# Designing a Minibinder Against the Sporulation Protein YabP

## The two sequences and the site

The target was YabP, a sporulation protein from Bacillota, shown here as a sequence that may be only one domain of it.

Target sequence: MGYDNERPAPHHVVLEERGSLSISGVNDVESFDDRSVTMTTVAGTMVVSGEGLHIEKFSMDGGDLRVEGKINAITYEDDRPGESAGFFSRLFR

The binder was a 66-residue minibinder.

Starting binder sequence: GIPEEMIEFVHRLLVRGIRQGRSDDFIRDSAVRILSNFVPPEQLEYVKRVVERLLEEALEYVAANN

Structure prediction before any mutation:
């Protein structure tokens, strides 16, 4: 029987030992290098910052992404004009 | 085999990596890791050949569109 469910896919983020990051609900990977990974998720645009980062796995079927390396930060960026780097730090006022 | 949607995704990833100035070795390694999860380990050389073709296509695409 078909799905009638229109709820977004779940979005989970699991960080193990600051070295392995498992993310679900990923729609696309927009940019990637050894210091950062930027992705669109069902919960918004997400940026992972770190060192020696690489994508270990990705499947579009489930939106499952695994990033490995030294994880320094996980930041969500709202879709806002003129938003600068450090958006979450500004929320800490 | 490798799903068509993953081939298309890896092509976009390679194009983006080239435009962002990533080294060919870095983006090639990323593509191999991603696609190898869809085949048995004995087919790794096949995945590497697919990735080489996709990388050449991405380089040509970027050259033609910028």
């Amino acid at each position: 029987m078909g799905y009638d469910n229109e709820r977004p896919a779940p979005h989970h983020v699991v960080l193990e030992e600051r070295g392995s990051l498992s993310i679900s609900g990923v729609n696309d990977v927009e940019s990637f290098d050894d210091r950062s990974v930027t992705m669109t998720t069902v919960a918004g645009t997400m940026v992972v910052s770190g060192e020696g980062l690489h994508i270990e796995k990705f499947s579009m079927d489930g939106g499952d992404l695994r990033v490995e390396g030294k994880i320094n930060a996980i930041t969500y960026e709202d879709d806002r004009p003129g938003e600068s780097a450090g958006f979450f730090s500004r929320l800490f006022r | 085999g490798i799903p068509e949607e993953m081939i298309e995704f890896v092509h976009r990833l390679l194009v983006r990596g080239i435009r962002q100035g990533r080294s060919d070795d870095f983006i090639r390694d990323s593509a191999v890791r991603i696609l190898s999860n869809f085949v048995p380990p004995e087919q790794l050389e096949y995945v590497k050949r697919v990735v080489e073709r996709l990388l050449e296509e991405a380089l040509e695409y970027v050259a033609a569109n910028n």

Every structure and every outcome described here was computed by a structure prediction model; none was measured in a laboratory.

The site on the target consisted mostly of strand residues, Asp28 to Asp33 and His54 to Ser59, with loop residues such as Asp34 and Met60 beside them. Two kinds of surface were mixed together. Val29, Phe32, Ile55, Phe58 and Met60 offered hydrophobic patches, while Asp28, Glu30, Asp33 and Glu56 supplied negative charge.

The binder met this surface with its first helix, the loop after it and its second helix. Helix 1 contributed Glu5, Met6, Phe9, Arg12, Leu13, Arg16 and Gln20. The loop placed Arg22 near the target's Phe32 and Asp33. Helix 2 added Phe26, Ser30, Arg33, Ile34, Asn37 and Phe38. The starting binder was the first baseline, and a design replaced it only by outperforming it in silico.

## Hydrophobic positions on the two helices

The first design carried Phe9Met, in the first half of helix 1. It underperformed the baseline by a wide margin in silico. Phe9 had packed against the target's Val29, Phe58 and Met60. With Met9 the model offered no dependable placement, so the new contacts are unknown. One possible reason is the loss of a flat aromatic ring from a hydrophobic patch. The baseline kept Phe9.

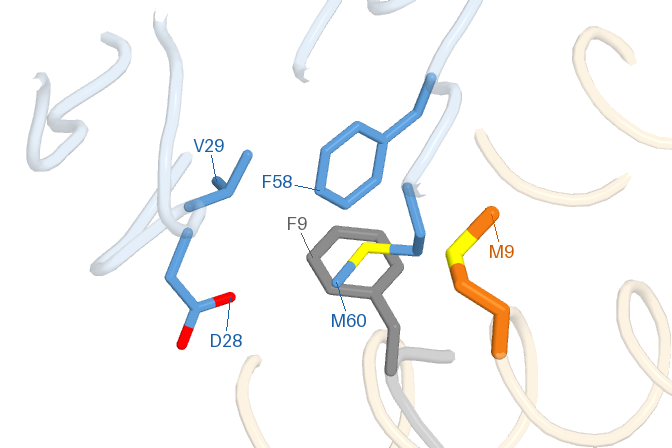
Close-up of Phe9Met, with the old side chain in gray, the new one in orange and the target's Asp28, Val29, Phe58 and Met60 in blue. The close-ups each come from a single predicted structure, whose polar contacts are dashed; a bond that most other predictions lack is treated as absent in the text.

Next came Phe26Trp, near the start of helix 2. This mutation was predicted to diminish binding severely. Phe26 had packed on the target's Phe32, Asp33 and Asp34, and the model could not settle on a pose for the Trp26 version. Since tryptophan is also aromatic, its larger size may have been the difficulty. Phe26 stayed.

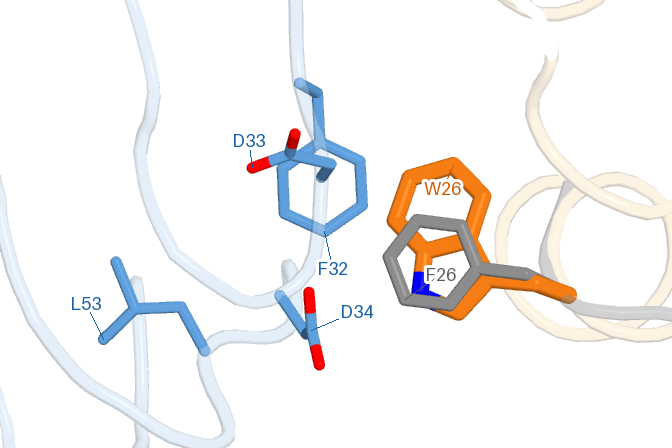
Close-up of Phe26Trp, laid onto the earlier design's pose, near the target's Phe32, Asp33, Asp34 and Leu53.

The following design tested Phe26Lys at the same position. Again the predicted loss was large. Lysine could in principle have attracted the target's Asp33 and Asp34, but no reliable pose emerged to show whether it did. The result suggests that charge could not stand in for the aromatic packing on the target's Phe32. The baseline was unchanged.

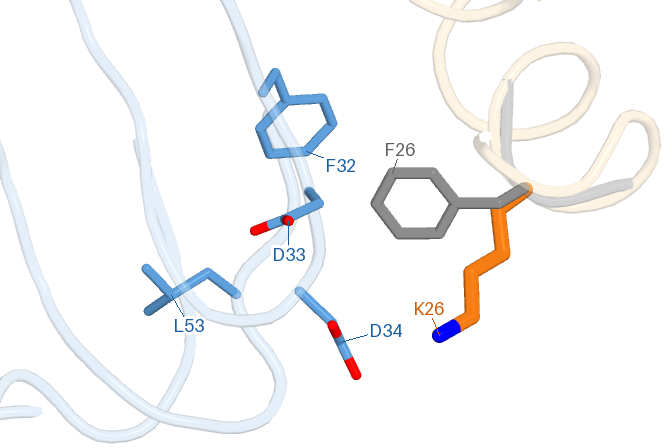
Close-up of Phe26Lys, laid onto the earlier design's pose, near the target's Phe32, Asp33, Asp34 and Leu53.

Leu13Pro was then made in the middle of helix 1. It fell far short of the baseline in silico. Leu13 had packed on the target's Val29; with Pro13, the predicted complex lost its defined arrangement. Proline disrupts helices, so the damage probably reached beyond this one contact. Leu13 was retained.

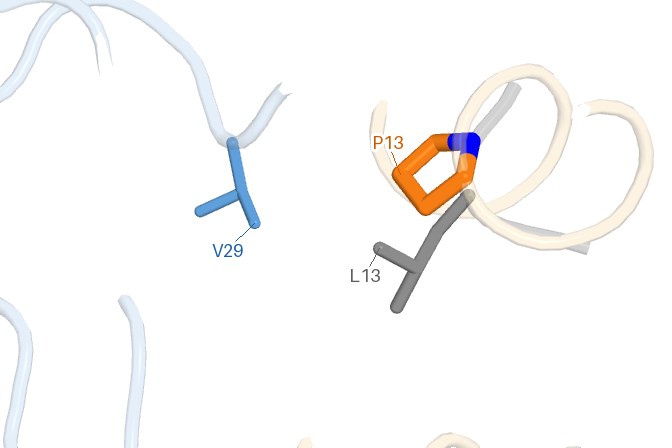
Close-up of Leu13Pro, laid onto the earlier design's pose, beside the target's Val29.

## Arginines facing the acidic residues

Arg33Gln changed a helix 2 residue. The design underperformed the baseline by a wide margin in silico. Arg33 had packed on the target's His54 and formed a salt bridge with its Glu56. Glutamine is polar but uncharged, so it could not have kept that salt bridge, a likely contributor to the loss. The model gave no clear pose from which to read Gln33's own contacts, and Arg33 remained.

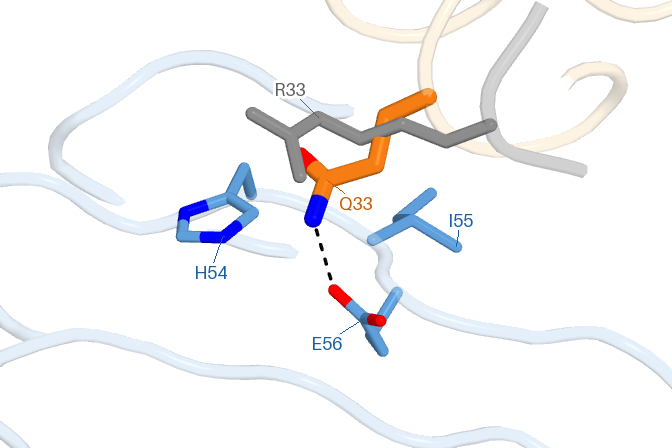
Close-up of Arg33Gln near the target's His54, Ile55 and Glu56.

Arg22Tyr altered the loop between the helices. It was predicted to diminish binding greatly. Arg22 had done several jobs: its side chain hydrogen-bonded to the backbone of the target's Phe32, packed on Phe32 and Asp33, and formed a salt bridge with Asp33. Tyrosine might have packed on Phe32, but it lacks the positive charge that suited Asp33. Its actual placement was left unresolved, and the baseline kept Arg22.

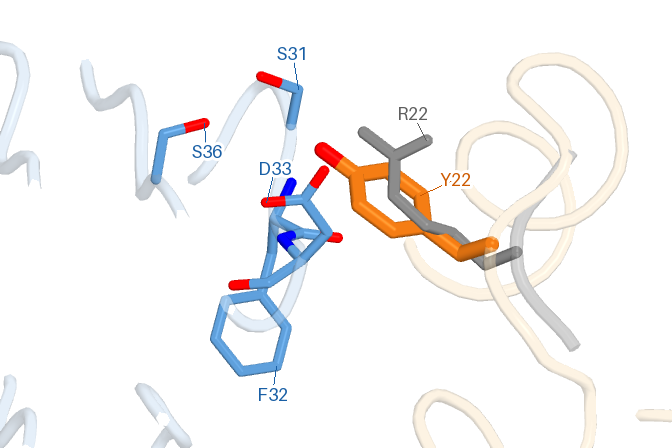
Close-up of Arg22Tyr, laid onto the earlier design's pose, near the target's Ser31, Phe32, Asp33 and Ser36.

Arg16Glu reversed the charge at a position on helix 1. The design trailed the baseline heavily in silico. Arg16 had formed a salt bridge with the target's Asp28, hydrogen-bonded to the backbone of Val29 and packed on Glu30. A glutamate there would be expected to repel both acidic residues, which fits the model's failure to find a convincing pose. Arg16 was kept.

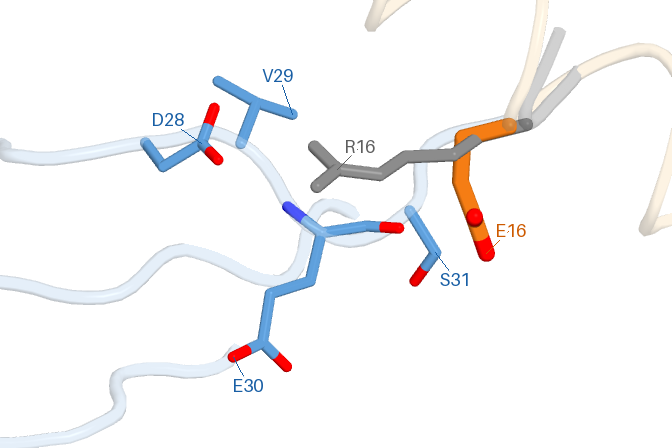
Close-up of Arg16Glu near the target's Asp28, Val29, Glu30 and Ser31.

## The second half of helix 2

Phe38Tyr added a hydroxyl group to an aromatic residue on helix 2. In silico, the design performed about on par with the baseline. Phe38 had packed on the target's Ser59; Tyr38 instead hydrogen-bonded to the backbone of Phe58. Elsewhere, the binder's Met6 lost its packing on Ser59. The new polar contact may have offset the lost packing. With no clear gain, Tyr38 was not carried forward.

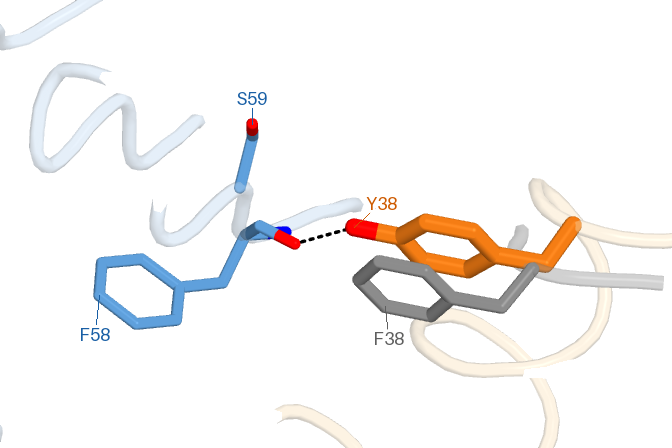
Close-up of Phe38Tyr near the target's Phe58 and Ser59.

Asn37Gly removed the neighboring side chain. This design underperformed the baseline in silico. Asn37 had packed on the target's Lys57, whereas Gly37 made no lasting contact with the target. Glycine has no side chain to reach across the interface, which plausibly explains the loss. Asn37 stayed in the baseline.

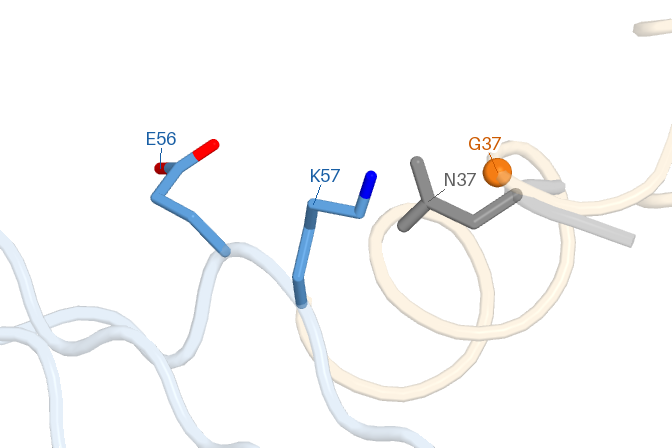
Close-up of Asn37Gly near the target's Glu56 and Lys57.

## Helix 1 from position 6 to position 16

Met6Asp replaced a hydrophobic residue near the beginning of helix 1 with an acidic one. The design outperformed the baseline in silico. Met6 had packed on the target's Phe58, Ser59 and Met60. Asp6 gave up the first two contacts but still packed on Met60 and gained a hydrogen bond to its backbone. That polar contact may have been worth more than the packing it replaced. Asp6 was carried forward into the new baseline.

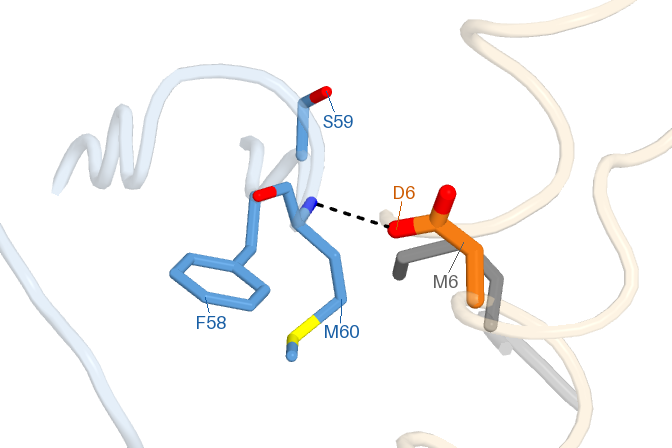
Close-up of Met6Asp near the target's Phe58, Ser59 and Met60.

Arg16Ile, built on the Asp6 baseline, put a hydrophobic residue at position 16. It was predicted to diminish binding by a large amount. The salt bridge with the target's Asp28, the hydrogen bond to the Val29 backbone and the packing on Glu30 all disappeared, and Ile16 packed on Phe32 instead. Further away, the binder's Asp6, Ile34 and Phe38 lost packing on the target's Met60, Phe58 and Ser59, respectively. An uncharged side chain could not answer the acidic residues here, a probable cause of the drop. Arg16 remained.

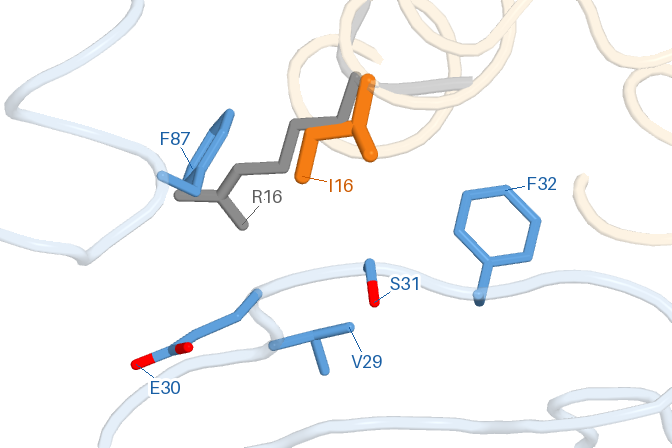
Close-up of Arg16Ile, with the old binder laid onto the new pose, near the target's Val29, Glu30, Ser31, Phe32 and Phe87.

Arg16Lys exchanged one positively charged residue for another. The mutation was predicted to boost binding. Lys16 preserved the salt bridge with the target's Asp28, the hydrogen bond to the Val29 backbone and the packing on Glu30, and it added a salt bridge with Glu30. Engaging both acidic residues may account for the gain, even though the binder's Phe26 lost its packing on Asp34. Lys16 joined Asp6 in the baseline.

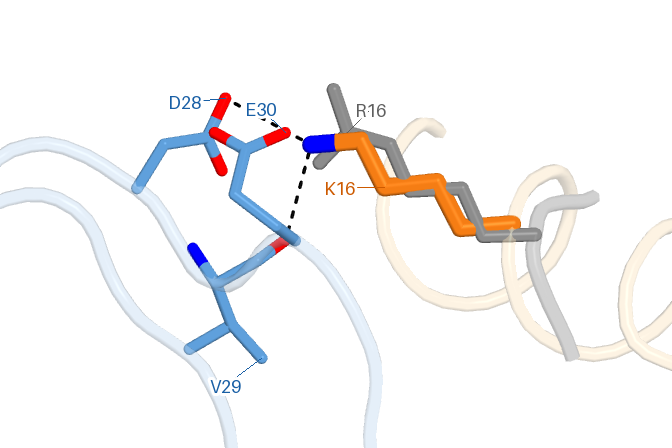
Close-up of Arg16Lys near the target's Asp28, Val29 and Glu30.

## Polar contacts at positions 33 and 20

Arg33Phe returned to helix 2, now with Asp6 and Lys16 in place. The design fell well behind the baseline in silico. In this baseline, Arg33 hydrogen-bonded to the target's His54, packed on His54 and Glu56, and formed a salt bridge with Glu56. Phe33 kept only the packing on His54. The binder's Lys16 also lost its salt bridge with Glu30 and Phe38 its packing on Ser59, while Phe26 regained contact with Asp34. A neutral ring leaves Glu56 without a charged partner, a likely part of the problem. Arg33 was retained.

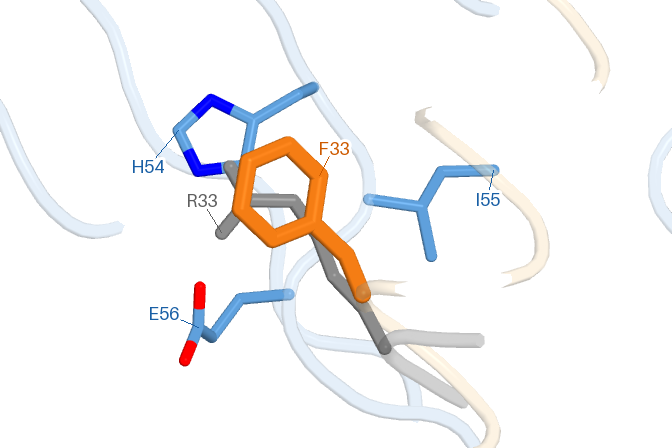
Close-up of Arg33Phe near the target's His54, Ile55 and Glu56.

Gln20Phe changed a polar residue toward the end of helix 1. It underperformed the baseline by a wide margin in silico. Gln20 had hydrogen-bonded to the backbone of the target's Glu30 and packed on Ser31. Phe20 preserved the packing but not the hydrogen bond, and the binder's Lys16 lost its salt bridge with Glu30. The phenylalanine side chain cannot form such a hydrogen bond, which may have contributed to the decline. Gln20 stayed.

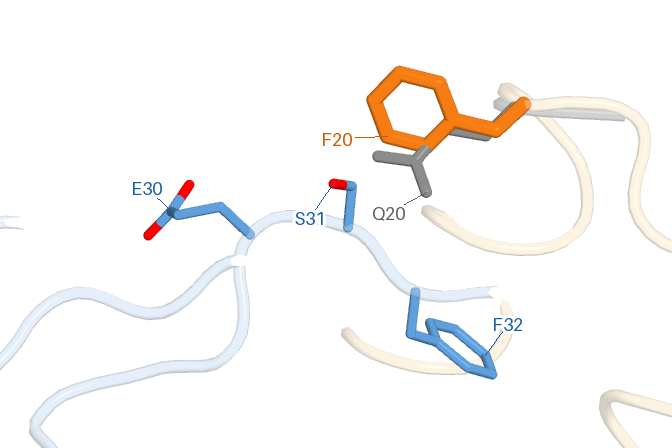
Close-up of Gln20Phe near the target's Glu30, Ser31 and Phe32.

## Positions 9, 37 and 12

Phe9Met was made again, this time alongside Asp6 and Lys16. It outperformed the baseline in silico. Met9 packed on the target's Phe58 and Met60 but lost Phe9's contact with Val29. The listed contacts therefore do not explain the improvement. Nor do they show whether Asp6, Lys16 or both made the difference from the earlier attempt. Met9 entered the baseline with those two residues.

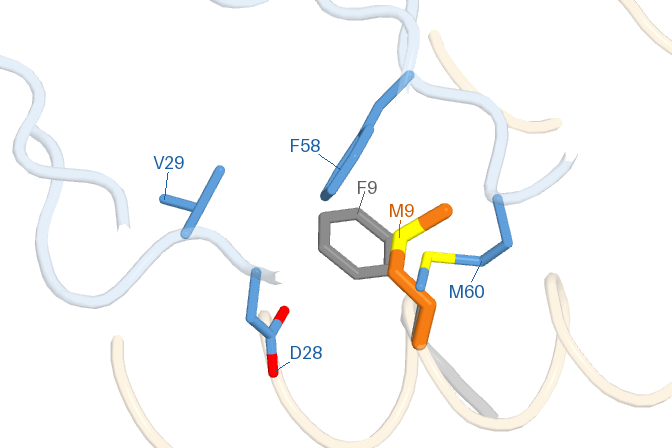
Close-up of Phe9Met in the later baseline, near the target's Asp28, Val29, Phe58 and Met60.

Asn37Arg introduced a positive charge on helix 2. This design was predicted to diminish binding. Asn37 had hydrogen-bonded to the backbone of the target's Glu56 and packed on Lys57. Arg37 kept the packing and exchanged the hydrogen bond for a salt bridge with Glu56, but it also sat close to the target's Arg66. Repulsion between these like charges may have outweighed the new attraction. Asn37 remained.

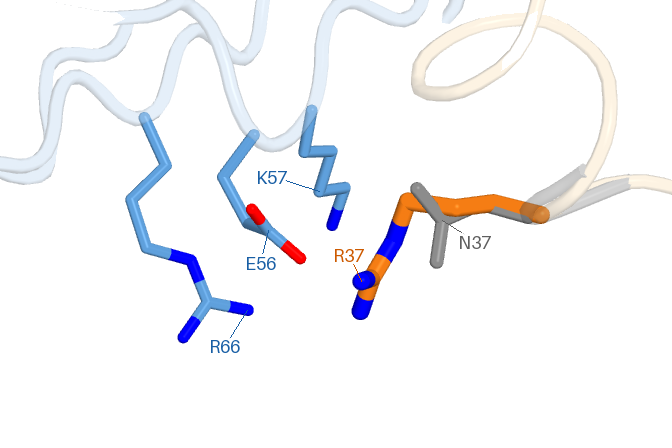
Close-up of Asn37Arg near the target's Glu56, Lys57 and Arg66.

Arg12Ile replaced a charged residue on helix 1 with a hydrophobic one. The predicted drop was large. Arg12 had formed a salt bridge with the target's Asp28, while Ile12 found no stable partner on the target. The binder's Lys16 also lost its salt bridge with Glu30. Removing a positive charge that matched Asp28 probably hurt. Arg12 was kept.

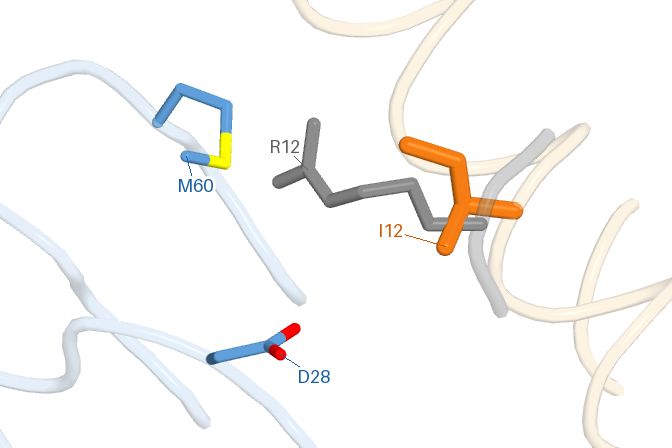
Close-up of Arg12Ile near the target's Asp28 and Met60.

Arg12Gln tested a polar, uncharged residue at the same position. It, too, underperformed the baseline in silico, though less severely than Ile12. Gln12 made no persistent contact with the target, and the Lys16 salt bridge with Glu30 was lost again, while Phe26 gained packing on Asp34. Polarity without charge apparently did not replace the salt bridge with Asp28. Arg12 stayed in the baseline.

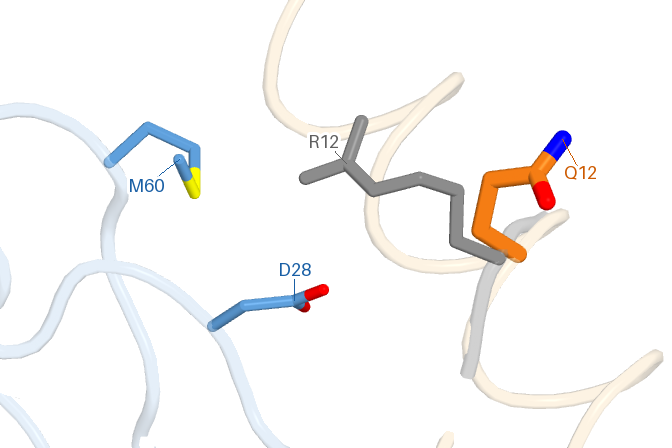
Close-up of Arg12Gln near the target's Asp28 and Met60.

## The final interface

The overall best design combined Met6Asp/Phe9Met/Arg16Lys, and it outperformed the starting binder by a wide margin in silico.

Final binder sequence: GIPEEDIEMVHRLLVKGIRQGRSDDFIRDSAVRILSNFVPPEQLEYVKRVVERLLEEALEYVAANN

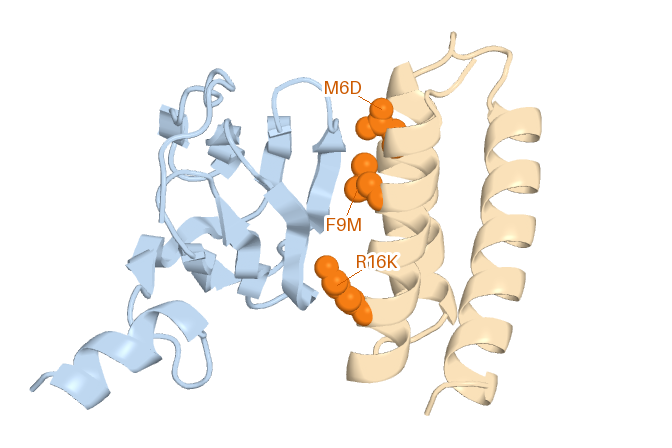
The whole final complex, with the target in pale blue, the binder in pale orange and the side chains that differ from the start shown as orange spheres.

## What this target wants from a binder

The predictions favor positive charge on the binder opposite the target's acidic residues. Arginine at position 12 suited Asp28, and neither glutamine nor isoleucine replaced it. Position 16 needed a positive side chain near Asp28 and Glu30: lysine did better than arginine, while glutamate and isoleucine did much worse. Arginine at 33 served His54 and Glu56 better than glutamine or phenylalanine. Arginine at 22 suited Phe32 and Asp33, although tyrosine was the only alternative tried.

Hydrophobic contacts mattered as well, but they depended on fit. Phenylalanine at 26 was favored over both the larger tryptophan and the charged lysine. Leucine at 13 packed on Val29, Phe32 and Ile55 in the final design; the failure of proline warns against breaking the helix but says little about other hydrophobic residues. Methionine at 9 was favored only once Asp6 and Lys16 were present, so its value depended on its surroundings. Phenylalanine and tyrosine at 38 were nearly equivalent.

Smaller polar residues completed the interface. Aspartate at 6 was favored beside Met60, glutamine at 20 beside Glu30 and Ser31, and asparagine at 37 beside Glu56 and Lys57. At 37, both removing the side chain and adding a positive charge near Arg66 were unfavorable.

For this site, the predictions advise against placing negative charge at position 16, exchanging the arginines at 12 or 33 for neutral residues, or putting proline within helix 1. They also favor retesting a rejected mutation when its neighbors have changed, as position 9 showed.